# Fitting a minibinder to acetylpolyamine amidohydrolase

This site on acetylpolyamine amidohydrolase posed a problem of mixed chemistry. Nonpolar side chains lay among arginines, glutamates, histidines and exposed backbone, so a binder had to cover hydrophobic surface while compensating polar groups for the water they lost. All structures and binding effects described here were computed, not measured.

Target sequence: MLTYFHPDQSLHHPRTYFSRGRMRMPQEVPERAARLVAAAFAMGFPVREPDDFGIAPIAAVHDTHYLRFLETVHREWKAMPEDWGDEAMSNIFVREPNALRGVLAQAARHLADGSCPVGEHTWRAAYWSAQSALAAAAAVRDGAPAAYALCRPPGHHARVDAAGGFCYLNNAAIAAQALRARHARVAVLDTDMHHGQGIQEIFYARRDVLYVSIHGDPTNFYPAVAGFDDERGAGEGLGYNVNLPMPHGSSEAAFFERVDDALRELRRFAPDALVLSLGFDVYRDDPQSQVAVTTDGFGRLGHLIGALRLPTVIVQEGGYHIESLEANARSFFGGFGALRG

Starting minibinder, 94 residues: GKTKKEVIENLEVLAKSLKILAKNKKEDGEDELAEKLEKIAEKVEKLVEKMKKDGDDSVRDEDAEELERLTLNEGWADIRISKKRNGYEVDEDN

The predicted pose of the binder on its target:
């Protein structure tokens, strides 16, 4: 499988994040990408640097004010007379739609939570993560049966104009939008532990992109503000957003019942191409997991998705149990490839 | 079946990635791990330059053995240490 990864994606080196009342050690670390590159090597996948598709395909999804903010905020943060630390973060919650002036107010607008610190190289790493998604989308658009966007930092929590949940640019949404140039109906399937509220927001009023997400119940669980089953789209998008929340502590069997529900929604929509937001954070031992998917379970997941025989862009999302990433990725891709070769 | 060109491209990605990881470890004060990663990256770069210069269309057996050592045994063993900070393991429940 063609695999896209740019080494500069590893330049994003978060030092801390804030969640649930505590400063925490980062879980979204560069070593995640190293383990997944090792999995790609072990599987014999060609790993290539993406071409630079420029800003325009990213700006098709994200607000241009937001993109300028991400590019400049760290420099402006470090230019403050007081030492505010090495990473831009906000503890202010914007409620007003007014003109917001200065780096602190802009960070309050564009950093939705404390889990998206912006360091010196965060923009460059996020930019190349999005270019890996665009390169995989271009390969599939040009006739590849599948491609792997080895994206890090992840993307599915990034909104039109906000970072959150370790995400800065919505790699899966950027890929799905790019596929629309040749594919009339695109489905995005999200199997990450967490609801991709950024993907939902971007496509909520559209019927040409279906979003289906299997995730932990977002009651007191990230993203907390979205991912409920009564969120069904708006306007022309009504019926093209499908949330399948799982109770916390759900078994592997219960997870696969939700996979079956998601596959029925995909078959009903009859997509021309698939974007898979793939998170390994449903793994039983993942620090973010609320469910019990096994390594063999990732092989079963890959088999079921591969059996759709759709042109597929696989976009890397979560997965924070470093020791199992290689084994879980090899299991998933082994299952995915079993019926497609 | 990977071509020699595809193997070289993969190794170039690996070498660049290891150098960035080494820089990150140095910034974290993990100087011994940073030095190990830099040495592995240099070995990968030397292997790439050897493969480009030898004129063969296929990977030589001696280069395939070195590649396996760098990617499966020596290189990834050192990366496994990266879960530790300041001489202790990170708690996975936090």
């Amino acid at each position: 499988m063609l695999t896209y990864f740019h080494p500069d994606q590893s330049l994003h080196h978060p030092r801390t994040y804030f969640s649930r009342g505590r400063m925490r050690m980062p879980q979204e670390v560069p070593e995640r990408a190293a383990r997944l590159v090792a999995a790609a090597f072990a599987m014999g996948f060609p790993v290539r640097e993406p071409d630079d598709f420029g800003i325009a395909p990213i700006a098709a999804v994200h607000d241009t004010h937001y993109l300028r903010f991400l590019e400049t905020v760290h420099r402006e943060w470090k230019a403050m007379p007081e030492d505010w630390g090495d990473e831009a973060m906000s503890n202010i919650f914007v409620r007003e739609p007014n003109a917001l002036r200065g780096v602190l107010a802009q960070a309050a607008r564009h950093l939705a939570d404390g889990s998206c610190p912006v360091g010196e190289h965060t923009w460059r790493a996020a930019y190349w993560s999005a270019q890996s998604a665009l390169a995989a989308a271009a390969a599939v658009r040009d006739g590849a049966p599948a491609a792997y966007a080895l994206c890090r930092p992840p993307g599915h929590h990034a909104r039109v104009d906000a970072a959150g949940g370790f995400c800065y640019l919505n790699n899966a949404a950027i890929a799905a939008q790019a596929l629309r140039a040749r594919h009339a109906r695109v489905a995005v399937l999200d199997t990450d532990m967490h609801h991709g509220q950024g993907i939902q927001e971007i496509f909520y009023a559209r019927r040409d992109v279906l979003y289906v997400s299997i995730h932990g119940d977002p009651t007191n669980f990230y993203p907390a503000v979205a991912g409920f089953d009564d969120e069904r789209g708006a306007g022309e998008g009504l019926g093209y957003n499908v949330n399948l929340p799982m109770p916390h502590g759900s078994s592997e069997a219960a997870f696969f019942e939700r996979v079956d529900d998601a596959l029925r929604e995909l078959r009903r929509f009859a997509p021309d191409a698939l974007v898979l937001s793939l998170g390994f954070d449903v793994y039983r031992d993942d620090p973010q997991s609320q469910v019990a998917v096994t390594t063999d379970g990732f092989g079963r997941l890959g088999h079921l998705i591969g059996a759709l025989r759709l042109p597929t862009v696989i976009v890397q999302e979560g997965g924070y149990h470093i020791e199992s990433l290689e084994a879980n990725a090899r299991s998933f891709f082994g299952g995915f490839g079993a019926l497609r070769g | 079946g990977k071509t020699k060109k595809e193997v070289i491209e993969n190794l170039e990605v690996l070498a660049k990635s290891l150098k960035i990881l080494a820089k990150n470890k140095k910034e974290d004060g993990e100087d011994e791990l940073a030095e190990k990663l830099e040495k592995i990256a240099e070995k990968v770069e030397k292997l790439v330059e050897k493969m480009k210069k030898d004129g063969d269309d296929s990977v030589r057996d001696e280069d395939a053995e070195e590649l396996e050592r760098l990617t499966l045994n020596e290189g990834w063993a050192d990366i496994r240490i990266s879960k530790k900070r300041n001489g202790y393991e990170v708690d996975e429940d936090n």

The binder's first helix lay along the site, and its loop residue Trp76 rested on target Ala34 and Ala38. Each variant was made from, and compared with, the working design, meaning the best so far.

## 1. K2E/N94H

K2E/N94H scored about level with the start and was not kept. Binder Lys2 had rested against target Gly44, whereas glutamate only grazed that loop. Neither residue at binder position 94 held a steady contact.

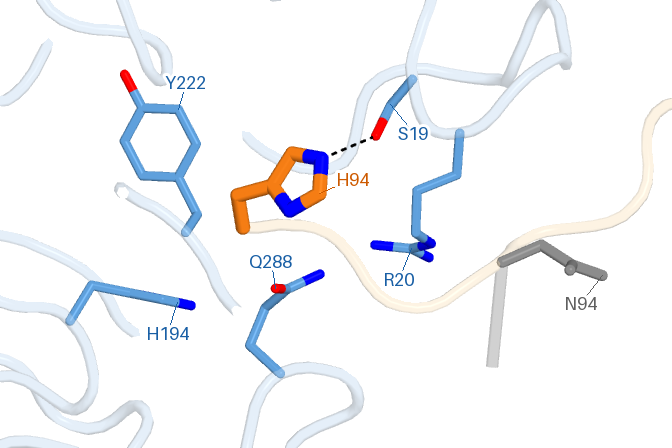
N94H with target Ser19, Arg20 and Tyr222, the old binder overlaid on the new pose (old side chain gray, new orange, target residues blue). These views use one predicted model apiece and draw its polar contacts as dashes; the description keeps to bonds found in a majority of the models.

## 2. S17A/R80G

The predicted effect of S17A/R80G was neutral, and the start remained the working design. Alanine, like serine, only brushed target Phe5 and Pro7, while glycine removed a marginal contact with target Arg35. Binder Glu9 also lost its salt bridge and Val13 its packing, without evident net cost.

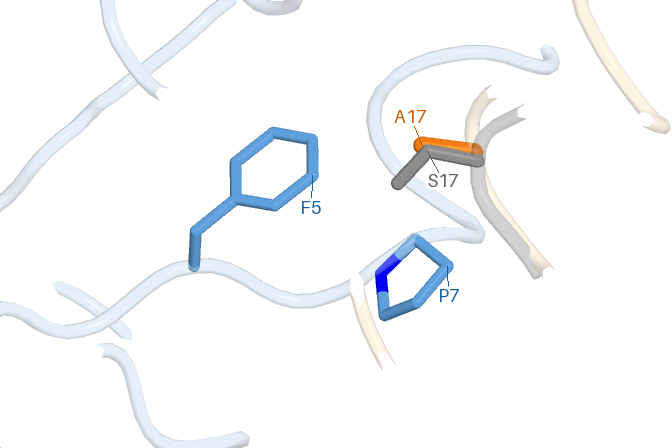
S17A beside target Phe5 and Pro7.

## 3. N94Y

N94Y made no appreciable difference and was set aside. The binder's last residue still had no stable partner, although a hydrogen bond appeared between its Ala77 backbone and target Arg35.

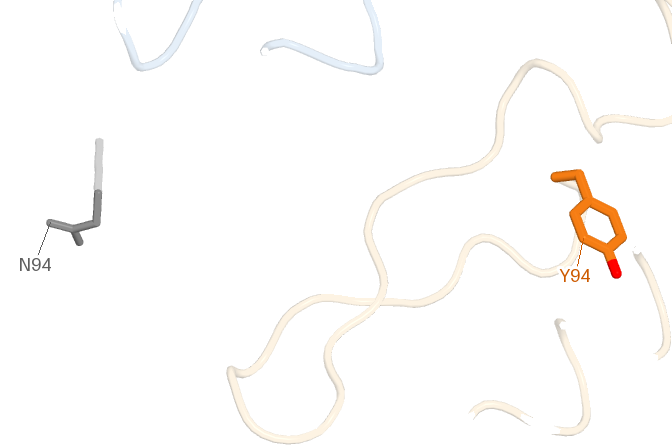
N94Y, the old binder overlaid on the new pose, with no target residue close enough to draw.

## 4. I20G/I81P

I20G/I81P scored above the start and became the working design. Glycine gave up binder Ile20's packing against target Pro7, Ser10 and Leu11. Proline, however, settled against target Val29, Glu31 and Ile322, where Ile81 had made no lasting contact. Binder Lys23 gained a hydrogen bond to target His121, and the binder backbone at Ala77 and Asp78 bonded to target Arg35. Proline's constrained ring may have organized this loop, but neither substitution was tested alone.

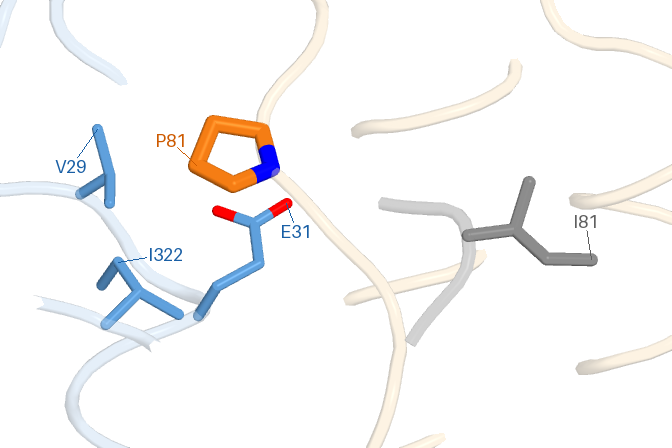
I81P with target Val29, Glu31 and Ile322, the old binder overlaid on the new pose.

## 5. I79V/R85L

The predicted effect of I79V/R85L was strongly negative, and the pair was rejected. Binder Ile79 had contacted target Glu31 and, through its backbone, Arg35. Binder Arg85 had lain against target His13 and Met25 and hydrogen-bonded to the Pro14 backbone. Valine has less reach, and leucine's side chain cannot donate a hydrogen bond, but the variant could not be placed reliably, leaving the cause uncertain.

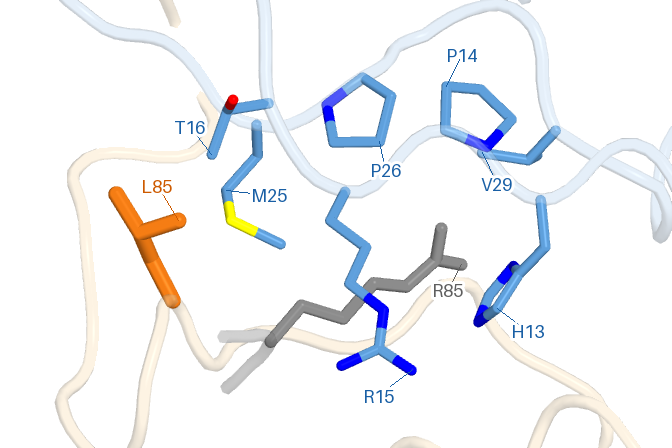
R85L with target His13, Pro14, Arg15 and Met25.

## 6. S17F

S17F had a positive predicted effect and was carried forward. Serine had scarcely reached the target, whereas phenylalanine packed against target Phe5, Ser10, Ala33, Ala34 and Val37. The ring probably helped by covering a largely nonpolar patch that both serine and the earlier alanine were too small to fill.

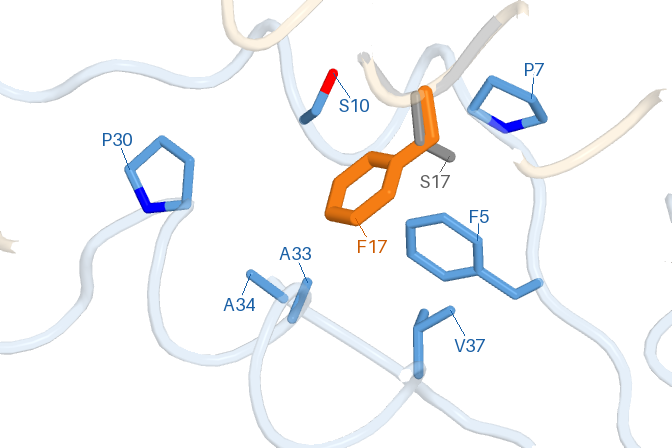
S17F among target Phe5, Ser10, Ala33, Ala34 and Val37.

## 7. E9D/A77E

E9D/A77E scored far below the working design and was discarded. The shorter aspartate lost binder Glu9's salt bridge to target Arg48. Binder Glu77 hardly engaged target Arg35 despite its opposite charge, and the backbone hydrogen bond made by Ala77 disappeared. The binder's Trp76 backbone bonded to that arginine instead, but the tryptophan lost its packing on target Val37 and Phe41, suggesting an unfavorable loop rearrangement.

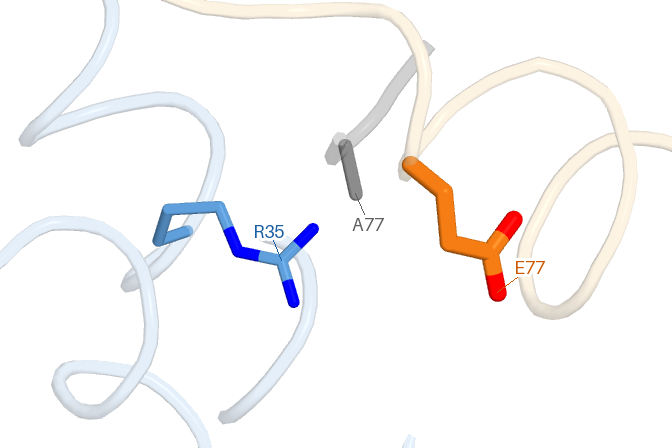
A77E with target Arg35, the old binder overlaid on the new pose.

## 8. K2L/L67Y

K2L/L67Y scored above the working design and replaced it. Binder Lys2 had contacted target Gly44 and Pro46, and leucine retained the proline contact. Binder Tyr67, in the third helix, lightly touched target Phe41, which Leu67 had not. Both new residues suited nonpolar neighbors, but these modest contacts did not clearly explain the gain.

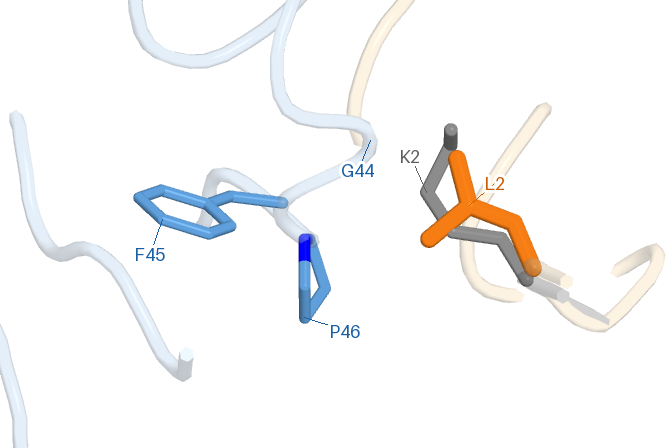
K2L beside target Gly44, Phe45 and Pro46.

## 9. E6G/Y67R

With E6G/Y67R the predicted effect was sharply negative, so neither substitution was retained. Glycine removed binder Glu6's packing on target Pro46 and its salt bridge to Arg48. Binder Arg67 paired with target Asp8 but approached the like charge of Arg124. The pose shifted, and binder Leu72 and Trp76 lost hydrophobic contacts. The new ion pair apparently could not offset these changes.

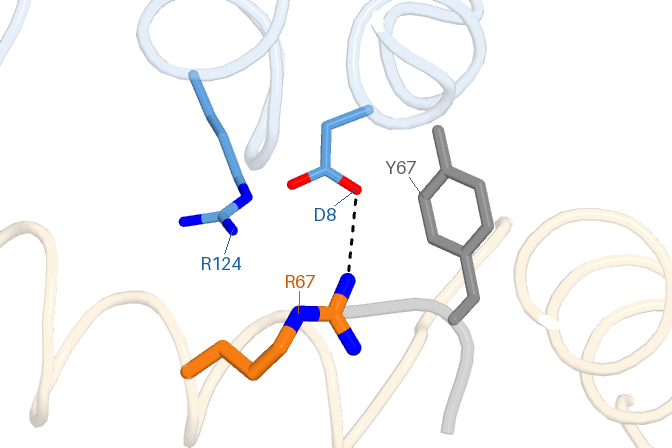
Y67R with target Asp8 and Arg124, the old binder overlaid on the new pose.

## 10. N24G

N24G scored on a par with the working design, which stayed unchanged. Binder Asn24 had hydrogen-bonded to the backbone of target Ser10 and leaned on His13. Glycine bonded to that histidine through its own backbone, perhaps compensating for the missing side chain.

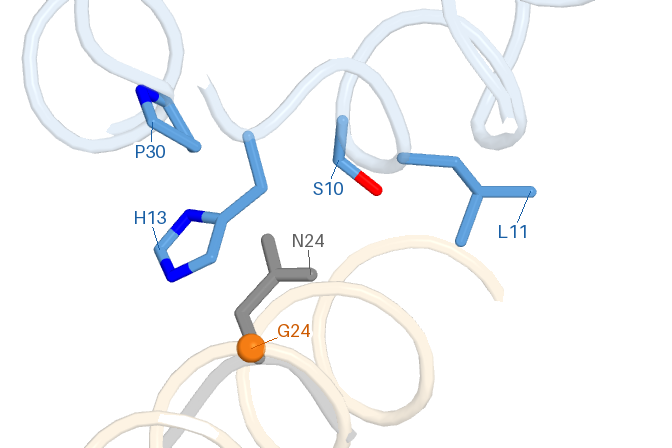
N24G near target Ser10, Leu11, His13 and Pro30.

## 11. D28F/N94Y

D28F/N94Y was neutral in the prediction and was not adopted. Binder Asp28 had formed a hydrogen bond with target His13 and a salt bridge with Arg15. Phenylalanine packed against both instead, and binder Tyr94 reached target Arg24. Added packing seemed roughly to balance the lost polar interactions.

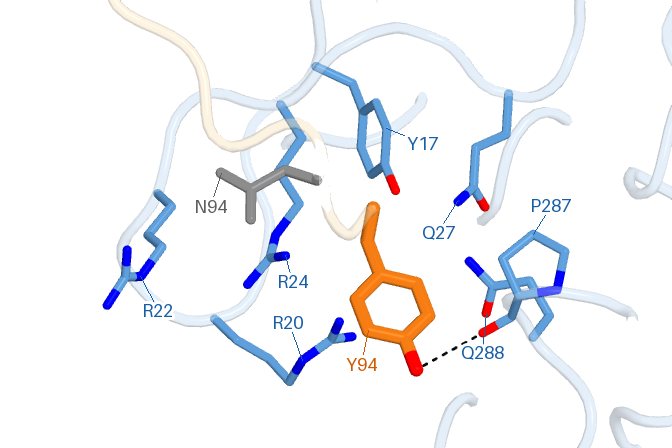
N94Y with target Arg22, Arg24 and Gln27.

## 12. V13K/F17S

V13K/F17S fell far below the working design and was dropped. No dependable binding pose emerged. Lysine introduced a charge where binder Val13 had fitted against target Val47 and Arg48, while serine removed the ring covering the patch around target Phe5. Weakening neighboring hydrophobic contacts together plausibly unseated the helix.

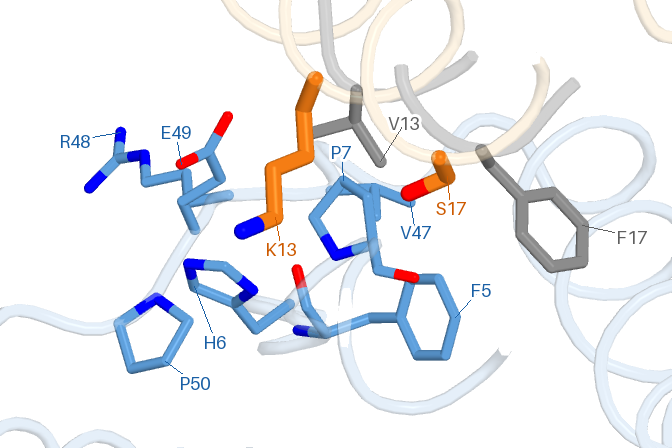
V13K/F17S overlaid on the earlier design's pose, with target Phe5, Pro7, Val47 and Arg48.

## 13. E9D/L21A

E9D/L21A left the prediction essentially unchanged and was not kept. Binder position 9 again lost its salt bridge to target Arg48, and alanine gave up Leu21's contact with target Pro30. Both interactions appeared dispensable here, pointing to A77E, alone or in combination, as the likelier problem in variant 7.

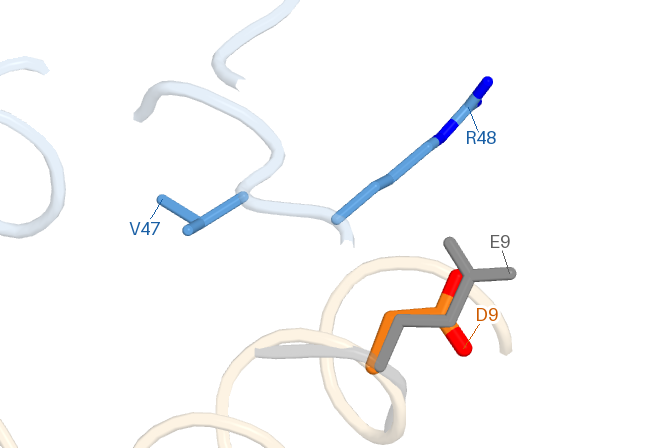
E9D beside target Val47 and Arg48.

## 14. V13E/R85K

A large negative predicted effect ruled out V13E/R85K. Binder Glu13 still packed against target Val47 but lay close to Glu49, where repulsion between carboxylates was likely. Lysine lost binder Arg85's hydrogen bonds to target His13 and the Pro14 backbone, and merely skimmed Arg15. This variant alone could not separate the two effects.

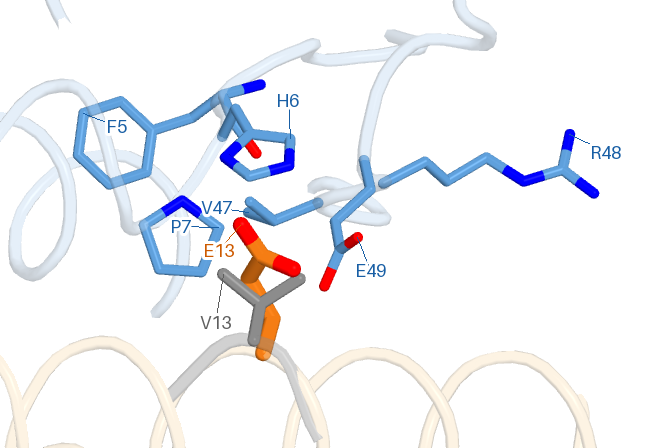
V13E with target Pro7, Val47, Arg48 and Glu49.

## 15. E66L/V90E

E66L/V90E scored alongside the working design without displacing it. Binder position 66 had no steady target contact with either side chain. Glutamate abandoned binder Val90's packing on target Met25, suggesting that this contact contributed little.

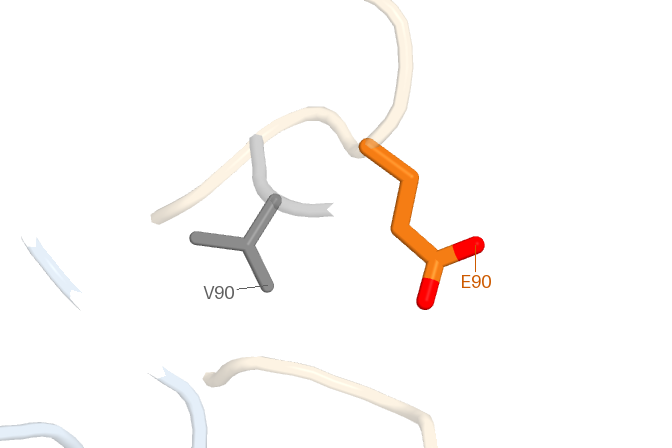
V90E, the old binder overlaid on the new pose, with no target residue near enough to show.

## 16. R85K

On its own, R85K had a neutral predicted effect and was not retained. The hydrogen bonds to target His13 and Pro14 vanished again, while binder Asp91 gained a backbone hydrogen bond with target Met23. This tolerance implicated V13E in variant 14. It did not settle variant 5, because lysine preserves a positive charge that leucine lacks.

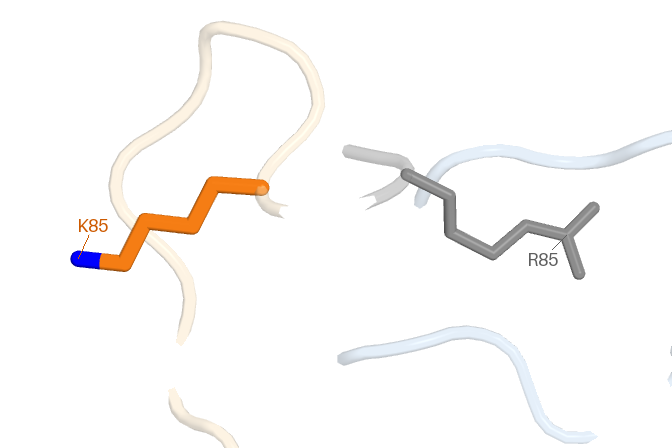
R85K, the old binder overlaid on the new pose, with no target residue in drawing range.

## The resulting design

The best design overall was variant 8, which carried K2L/S17F/I20G/L67Y/I81P. It scored far above the start, and its interface was predicted with confidence.

Final sequence: GLTKKEVIENLEVLAKFLKGLAKNKKEDGEDELAEKLEKIAEKVEKLVEKMKKDGDDSVRDEDAEEYERLTLNEGWADIRPSKKRNGYEVDEDN

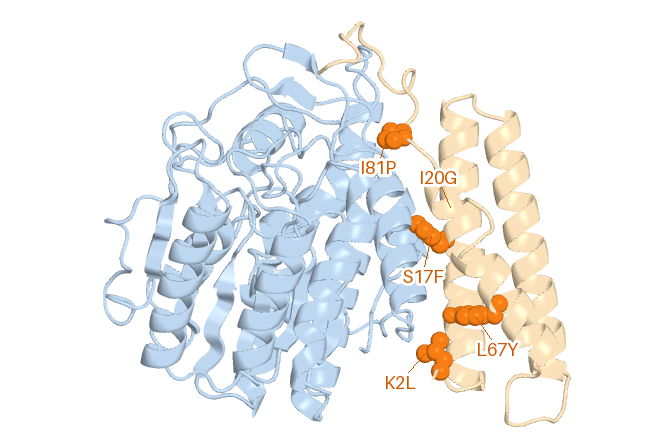
The whole final complex, target pale blue and binder pale orange, with side chains that differ from the start as orange spheres.

## What the target asked of a binder

The predictions favored a hydrophobic center on the binder's first helix. The clearest evidence was for a large aromatic side chain at position 17, covering target Phe5, Ala33, Ala34 and Val37. Nonpolar Val13 lay beside it, while binder Leu14, Leu72 and Trp76 gathered around target Phe41. Polar contacts flanked this center: binder Glu6 paired with target Arg48, Lys16 paired with target Glu49, and Asn10 hydrogen-bonded to the target backbone. None of these supporting residues was varied alone.

The predictions also favored a binder loop offering its backbone at positions 77 to 79 to target Arg35. Binder Pro81 with Gly20, and Leu2 with Tyr67, were supported only as pairs. Binder positions 9, 21, 24, 28, 90 and 94 tolerated change, and position 85 accepted either arginine or lysine.

The choices to avoid, all inferred from paired substitutions, were charge at binder position 13, glutamate at 77, removal of Glu6 together with arginine at 67, and shortening of Ile79 together with leucine at 85.